An aspartate on a short helix stands out at this site on a bacterial cupin domain-containing protein, with loops supplying much of the surrounding surface. The binder is an antibody Fv, numbered sequentially along each chain. All structures and binding outcomes here are predictions, untested by experiment.

Target: MPPRPAVHRWDGIAVEKVTEMISRKVVTGGGQMLAQVYLKRGAHIPLHSHASEQMTYVLQGALRCRVGSDEIVVRAGEVLHIPAGRRHQAEALADTFELDVFSPVRDDWLEPSAPQPPAPEPPARRE

Starting Fv, the first template: VH: QVQLVQSGAEVKKPGASVKVSCKASGYTSTDYGLHWVRQAPGQGLEWIGYIRLKAGLTYYNQKFKNRVTMTRDTSTSTAYMELSRLRSEDTAVYYCARRIYASNYNIGFFDIWGQGTTLTVSS VL: DIQMTQSPSSLSASVGDRVTITCKASQSPGIDLSFHLNWYQQKPGKAPKLLIYAASTLQSGVPSRFSGSGSGTDFTLTISPVQAEDFATYYCQQNLQDHSTFGAGTKLELK

Modelled complex:
Amino acid sequence: MPPRPAVHRWDGIAVEKVTEMISRKVVTGGGQMLAQVYLKRGAHIPLHSHASEQMTYVLQGALRCRVGSDEIVVRAGEVLHIPAGRRHQAEALADTFELDVFSPVRDDWLEPSAPQPPAPEPPARRE
Amino acid sequence: QVQLVQSGAEVKKPGASVKVSCKASGYTSTDYGLHWVRQAPGQGLEWIGYIRLKAGLTYYNQKFKNRVTMTRDTSTSTAYMELSRLRSEDTAVYYCARRIYASNYNIGFFDIWGQGTTLTVSS
Amino acid sequence: DIQMTQSPSSLSASVGDRVTITCKASQSPGIDLSFHLNWYQQKPGKAPKLLIYAASTLQSGVPSRFSGSGSGTDFTLTISPVQAEDFATYYCQQNLQDHSTFGAGTKLELK
Repeated sequence: MPPRPAVHRWDGIAVEKVTEMISRKVVTGGGQMLAQVYLKRGAHIPLHSHASEQMTYVLQGALRCRVGSDEIVVRAGEVLHIPAGRRHQAEALADTFELDVFSPVRDDWLEPSAPQPPAPEPPARRE
Repeated sequence: QVQLVQSGAEVKKPGASVKVSCKASGYTSTDYGLHWVRQAPGQGLEWIGYIRLKAGLTYYNQKFKNRVTMTRDTSTSTAYMELSRLRSEDTAVYYCARRIYASNYNIGFFDIWGQGTTLTVSS
Repeated sequence: DIQMTQSPSSLSASVGDRVTITCKASQSPGIDLSFHLNWYQQKPGKAPKLLIYAASTLQSGVPSRFSGSGSGTDFTLTISPVQAEDFATYYCQQNLQDHSTFGAGTKLELK
């Protein structure tokens, strides 16, 4: 059965705190996920990869991203395309607001994480 | 105590169907995906598919897509895998396994496995 | 689909030896499995047991004589020193895509 169409209001979606410096709101369809992500300056997204192809539209602020061996700065008004399976990491160069699109859906964002010792992260950059 | 308990051994003839159950206890089963994996005698592990228990959404290995159906009953925390049009090569031990993620960064693995359900398909 | 090629298919060792098992993925350009490569141990008649996830992270309760390494598409499980309870079959698994795939297994036998 195909799902019913629905209107989602961002101001009606609860904020999920990912870390002290990163929060998000997520809307999920059958094949796509759309997320609003807020990052404080210096927030770090550790190196990772996922099967979902990603589009990151920076609406405010800037990200320094490393995708594979490429370092890319994405500024307000720009969209970064991260192909499926590519390892990447990012750092917020300013307080940043972005819209992320994933296809297929990120299952890891729909399930609680098990408690684990944290993986080593690069230290936050000081500027 | 977190565990997955599967239904008992089955003996079936070619052409029949089998439905294996996997009951979760000790955790909130609707929070996680449940995978099915089989192992023929003397052979390795072969992934069949998974179901997300909350929504009932399924993903099947293409090899089994036309013969497998995965369902669940959230009120009993039980998942089911039905395999139809059985052949002798479907003789195997069938496992259910819980996938968990260690982080928000897509680090997934199967941490808890059921004890296995032996299926024998013989004429 | 990503295919996992595991080698050797079997090996013999004595208690105290160092053994190395490899796992190599078929790949599309740019795919990196470093965070999605898991290792399981299976003893006869038992379900598999997780040893290592994300290529190198040891699961809780697994002895430190097990270690994993590798990146990209090439990965290694090392057991050093081998103990009597380590004679078993070992499987690698990729869990990047919606569907998971396993290597064919490596049987570690007592010499």

Trial 1 makes heavy-chain L57R in CDR-H2, where the leucine has no lasting target contact. The edit is predicted to be beneficial and enters the template. The arginine forms a salt bridge with that helical aspartate, target D107, while heavy-chain R52 gives up its own. Position 57 may offer a better approach to the carboxylate.

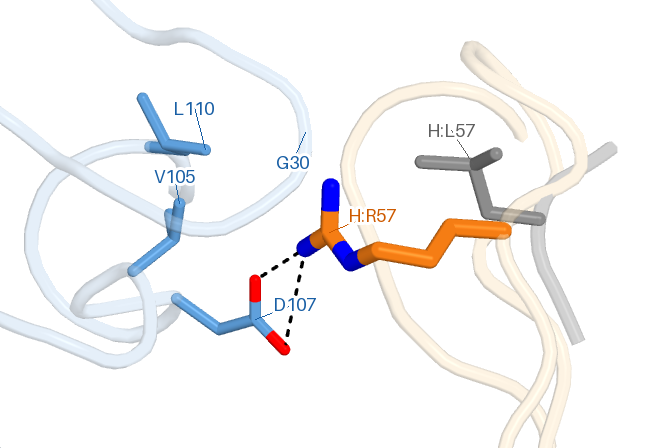
Heavy-chain L57R, with the old side chain gray, the new one orange, and target G30, V105, D107 and L110 blue. These views use one predicted model apiece and draw its polar contacts as dashes; the text counts only contacts that most of the models share.

Trial 2, heavy-chain Y50T, replaces a tyrosine hydrogen-bonded to target D107. It is predicted to be neutral, and the template stays. Threonine makes no steady contact, and D107 trades a salt bridge with heavy-chain R99 for one with heavy-chain R52. The surrounding arginines probably make the hydrogen bond dispensable.

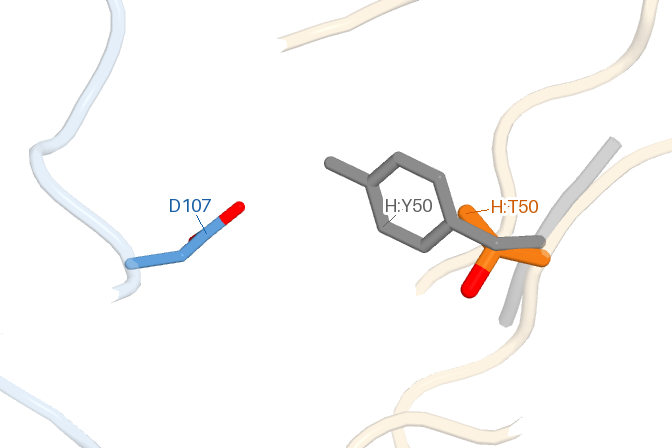
Heavy-chain Y50T beside target D107.

Trial 3 tests heavy-chain Y105K in CDR-H3, where the ring rests against target I45, P46 and H48. The variant ranks lower. Lysine only grazes target D108, and heavy-chain N104 loses its hydrogen bonds to target R24, R106 and W109. The ring may both cover its patch and steady its neighbor.

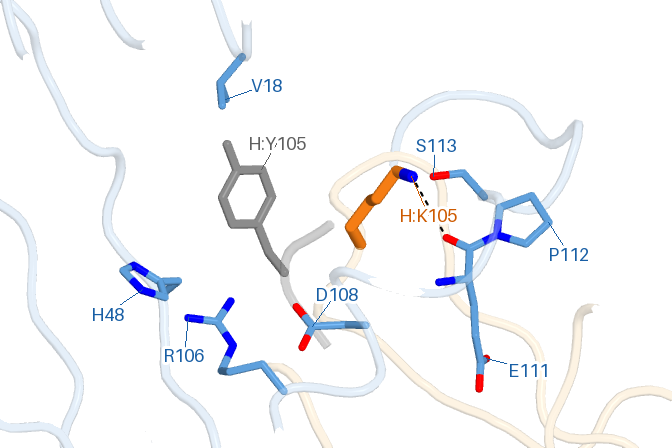
Heavy-chain Y105K with target residues including H48, R106 and D108.

Trial 4 pairs heavy-chain G33S and S103D. The glycine backbone hydrogen-bonds to target E111, while the serine at 103 brushes target D108, S113 and Q116. The pair is computed to be favorable, and both edits carry forward. Heavy-chain S33 adds a side-chain hydrogen bond to E111, whereas heavy-chain D103 only skims S113. The added bond is a plausible cause, though neither edit is tested alone.

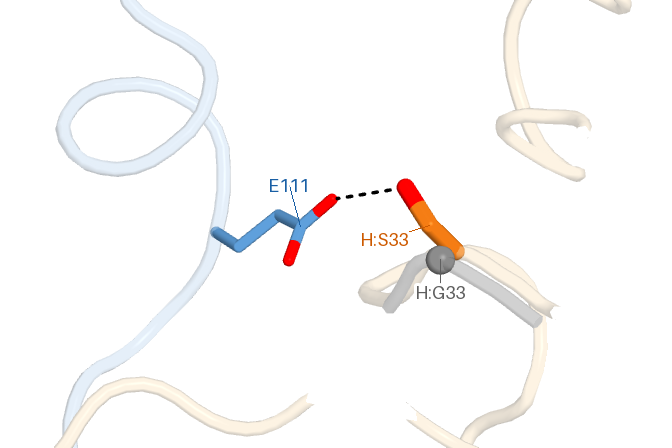
Heavy-chain G33S beside target E111.

In trial 5, heavy-chain A102P replaces an alanine in light contact with target S113 and A114. The result is a much poorer predicted binder. Proline also makes little contact, but two hydrogen bonds disappear: heavy-chain Y101 to the target A114 backbone, and heavy-chain N106 to the target S49 backbone. Its rigid ring probably distorts CDR-H3.

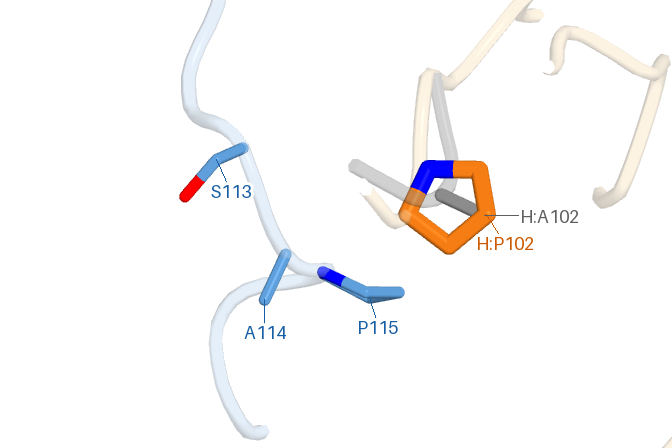
Heavy-chain A102P with target S113, A114 and P115.

Trial 6 combines heavy-chain N104Y with light-chain D32K. The asparagine lies against target V18 and hydrogen-bonds to R24 and, through its backbone, to R106 and W109. The aspartate forms a salt bridge with target R87. The combination is predicted to be strongly deleterious. No reliable pose emerges, so crowding by tyrosine and repulsion between lysine and R87 remain conjectures.

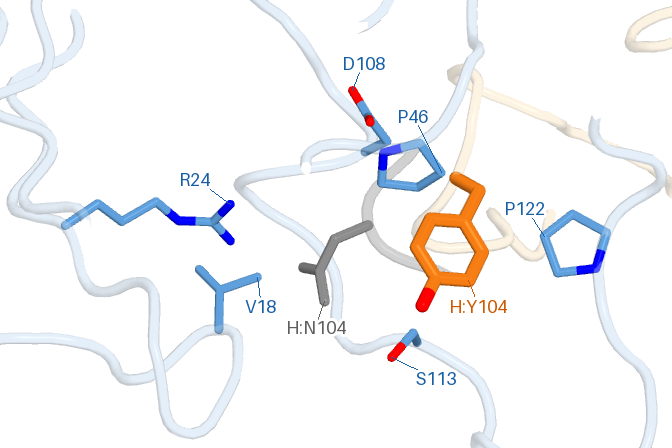
Heavy-chain N104Y overlaid on the template, with target residues including V18, R24 and D108.

Trial 7 makes heavy-chain D103S and Y105F. The aspartate skims target S113, and the tyrosine covers target I45, P46 and H48. This variant is computed to be unfavorable. Both new residues keep those contacts, yet the pose shifts. The contacts do not reveal whether the missing charge or the missing hydroxyl matters.

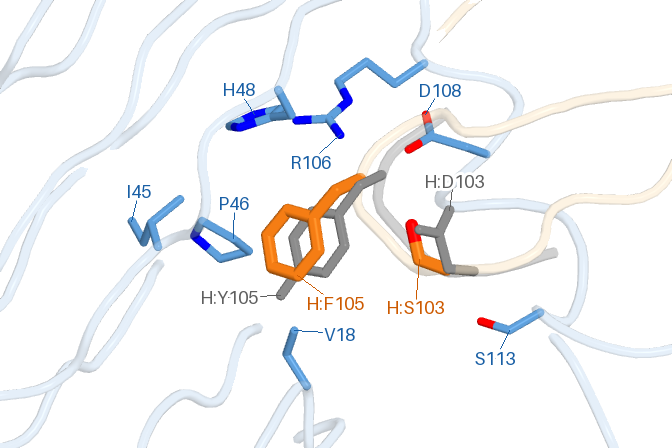
Heavy-chain Y105F and D103S with target residues including I45, P46, H48 and S113.

Trial 8, light-chain H36Y, changes a CDR-L1 histidine that hydrogen-bonds to both the backbone and side chain of target S49. It ranks far below the template. The complex can no longer be placed with confidence. Tyrosine is probably too long to reproduce the compact bonding geometry of the imidazole.

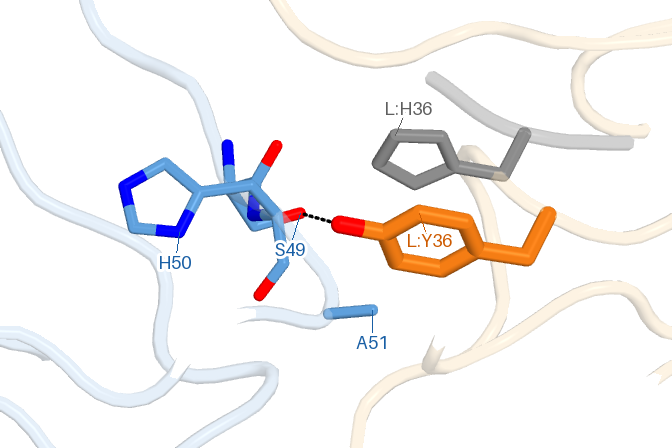
Light-chain H36Y with target S49, H50 and A51.

Trial 9 joins heavy-chain N104I, at the asparagine bonded to target R24, R106 and W109, with light-chain F35N, at a ring lying on target L47 and H48. Predicted binding is much poorer. Isoleucine retains only the backbone bond to R106, and the new asparagine scarcely reaches L47 and H48. Losing the polar network at heavy-chain 104 is a likely cost, but the two effects are not separated.

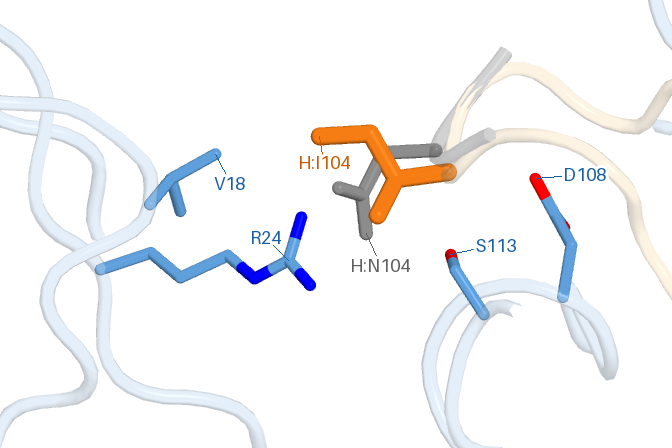
Heavy-chain N104I with target V18, R24, D108 and S113.

Trial 10 is heavy-chain N106F. This asparagine hydrogen-bonds to the target S49 backbone, sits against target H50 and D108, and bonds to D108 through its own backbone. The edit is computed to be highly unfavorable. In a shifted pose, phenylalanine lies on target I45, P46 and H48, and target D107 loses contacts with heavy-chain Y50, R99 and Y101. A small amide seems necessary to link the target's loop and helix.

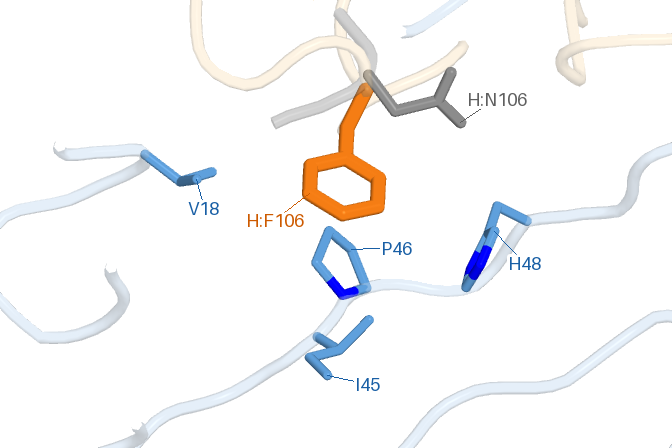
Overlay of heavy-chain N106F with target V18, I45, P46 and H48.

Trial 11 introduces light-chain A54V and L96V. The alanine has no steady target partner, while the CDR-L3 leucine leans on target S49 and H50. The variant ranks far lower. Light-chain V54 still lacks a partner, light-chain V96 meets target A84, and the pose moves, pulling heavy-chain N104 off target V18, R24 and R106. The shorter reach at 96 could be responsible, although an indirect effect from 54 is possible.

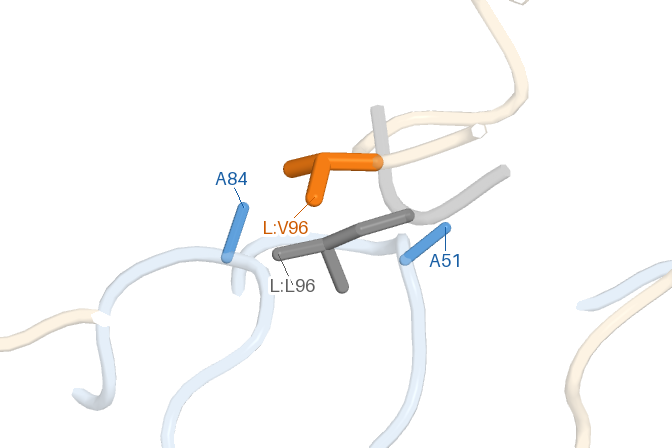
Overlay of light-chain L96V with target A51 and A84.

Trial 12, light-chain F35T, removes the ring from target L47 and H48. Predicted binding is about unchanged, and the template is kept. Threonine just brushes target S49, and light-chain L96 gains contact with target G85. The ring appears optional, which points toward heavy-chain N104I as the larger problem in trial 9.

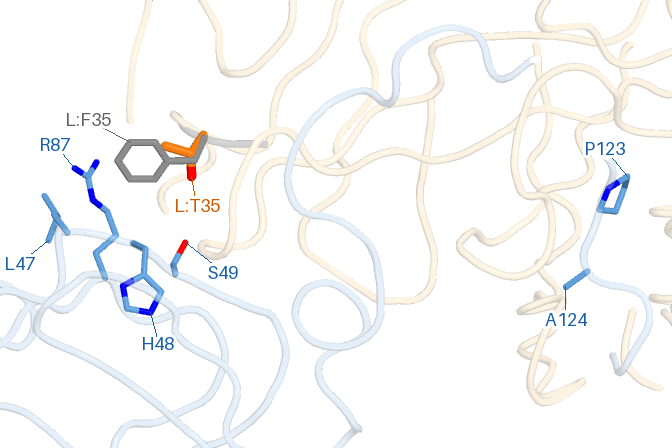
Light-chain F35T with target residues including L47, H48 and S49.

Trial 13 makes light-chain F35L and D98L, replacing that same ring and an aspartate at the fringe of target A51 and P104. This is a better predicted binder, and it becomes the template. Light-chain L35 keeps contact with target H48, while light-chain L98 settles against A51 and P104. Those nonpolar residues plausibly suit leucine better than a carboxylate, though the gain belongs to the pair.

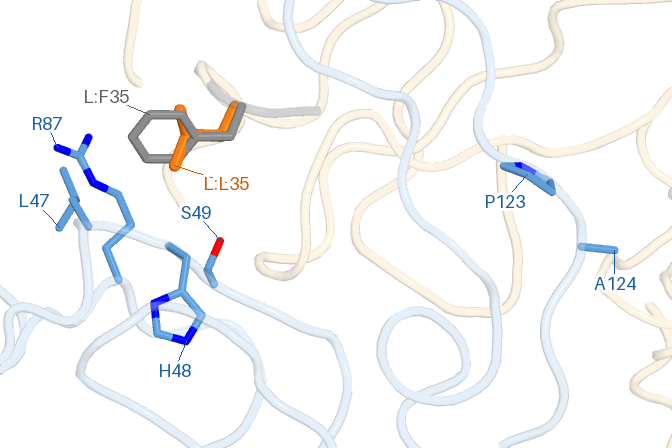
Light-chain F35L with target residues including L47, H48 and R87.

Trial 14 tests heavy-chain R57Y and R99T. Both arginines form salt bridges with target D107; the first also touches target V105, and the second also pairs with target E111. Together the edits are predicted to be severely deleterious. The pose changes, tyrosine rests on target L110 and E111, threonine finds no partner, and CDR-H1 loses contacts with target E111 and P112. Removing two positive charges likely leaves this acidic patch poorly matched.

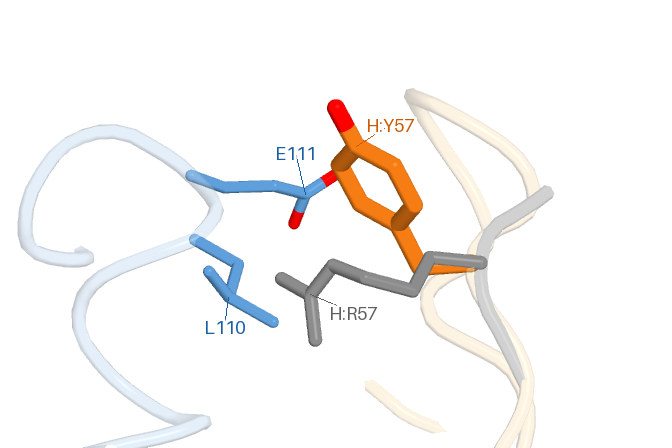
Overlay of heavy-chain R57Y with target L110 and E111.

Trial 15 combines heavy-chain D103Q and N106R. The aspartate grazes target S113, and the asparagine spans target S49, H50 and D108. The design falls far below the template in rank. Glutamine rests on S113, while arginine hydrogen-bonds to target S113 and the backbones of D108 and E111. The pose shifts, and heavy-chain N104 leaves target V18 and R24. As in trial 10, a large residue at 106 may not fit, though the glutamine could contribute.

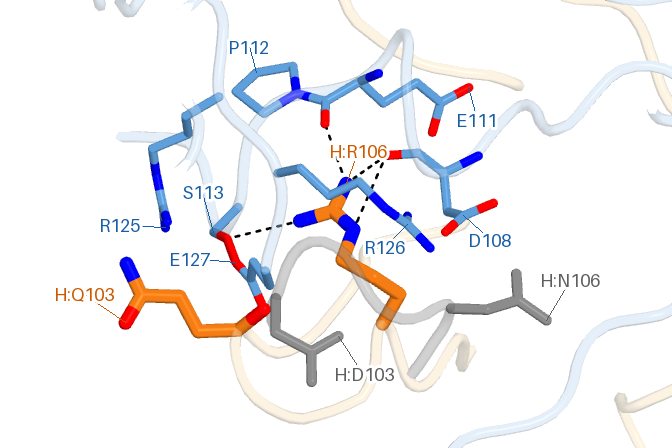
Heavy-chain N106R and D103Q with target residues including D108, E111 and S113.

Trial 16 applies heavy-chain A102P to the current template, where the alanine lightly touches target S113, A114 and Q116. It is computed to be unfavorable, though less severely than in trial 5. Proline only skims S113, and the backbone bond between heavy-chain Y101 and target A114 is again lost, supporting the idea that proline constrains the loop unsuitably.

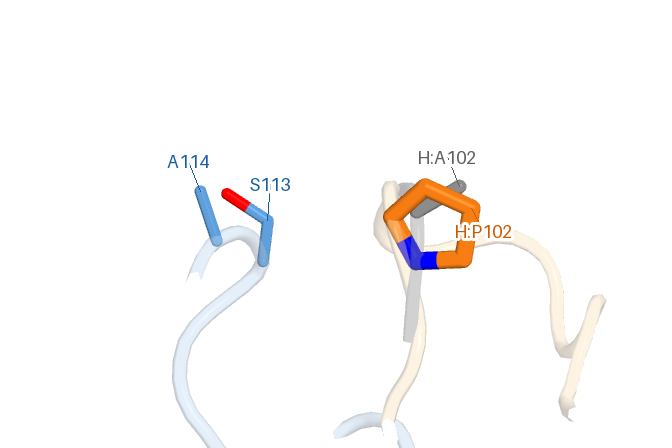
Heavy-chain A102P with target S113 and A114.

The best of the series is the trial 13 design, a far better predicted binder than the start. It carries heavy-chain G33S, L57R and S103D with light-chain F35L and D98L, and its interface is modelled with confidence.

Final Fv: VH: QVQLVQSGAEVKKPGASVKVSCKASGYTSTDYSLHWVRQAPGQGLEWIGYIRLKAGRTYYNQKFKNRVTMTRDTSTSTAYMELSRLRSEDTAVYYCARRIYADNYNIGFFDIWGQGTTLTVSS VL: DIQMTQSPSSLSASVGDRVTITCKASQSPGIDLSLHLNWYQQKPGKAPKLLIYAASTLQSGVPSRFSGSGSGTDFTLTISPVQAEDFATYYCQQNLQLHSTFGAGTKLELK

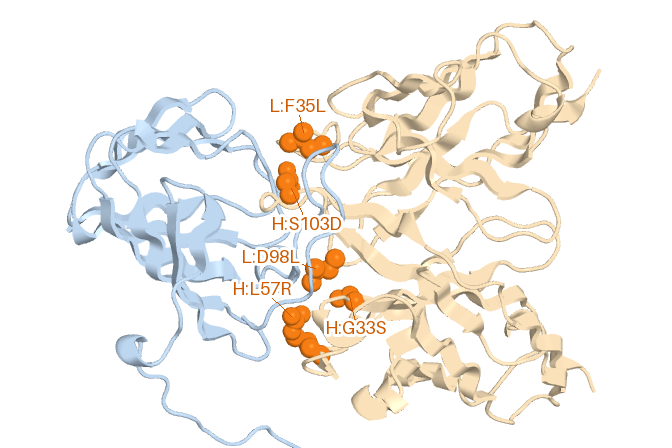
The final complex, with the target pale blue, the binder pale orange, and side chains that differ from the start as orange spheres.

Against this target, the predictions favor positive charge around D107 and E111, supplied by heavy-chain arginines at 52, 57 and 99, with a small hydrogen-bonding residue at heavy-chain 33. In CDR-H3 they favor asparagine at 104 for target R24, tyrosine at 105 over target I45, P46 and H48, and asparagine at 106 between target S49 and D108. On the light chain, the preferred design has histidine at 36 for target S49 and, on evidence from paired edits only, aspartate at 32 facing target R87 and leucines at 96 and 98. Heavy-chain 50 and light-chain 35 tolerate smaller side chains. The predictions disfavor proline at heavy-chain 102, bulky replacements for either asparagine, lysine at heavy-chain 105, tyrosine at light-chain 36, and removing heavy-chain R57 and R99 together.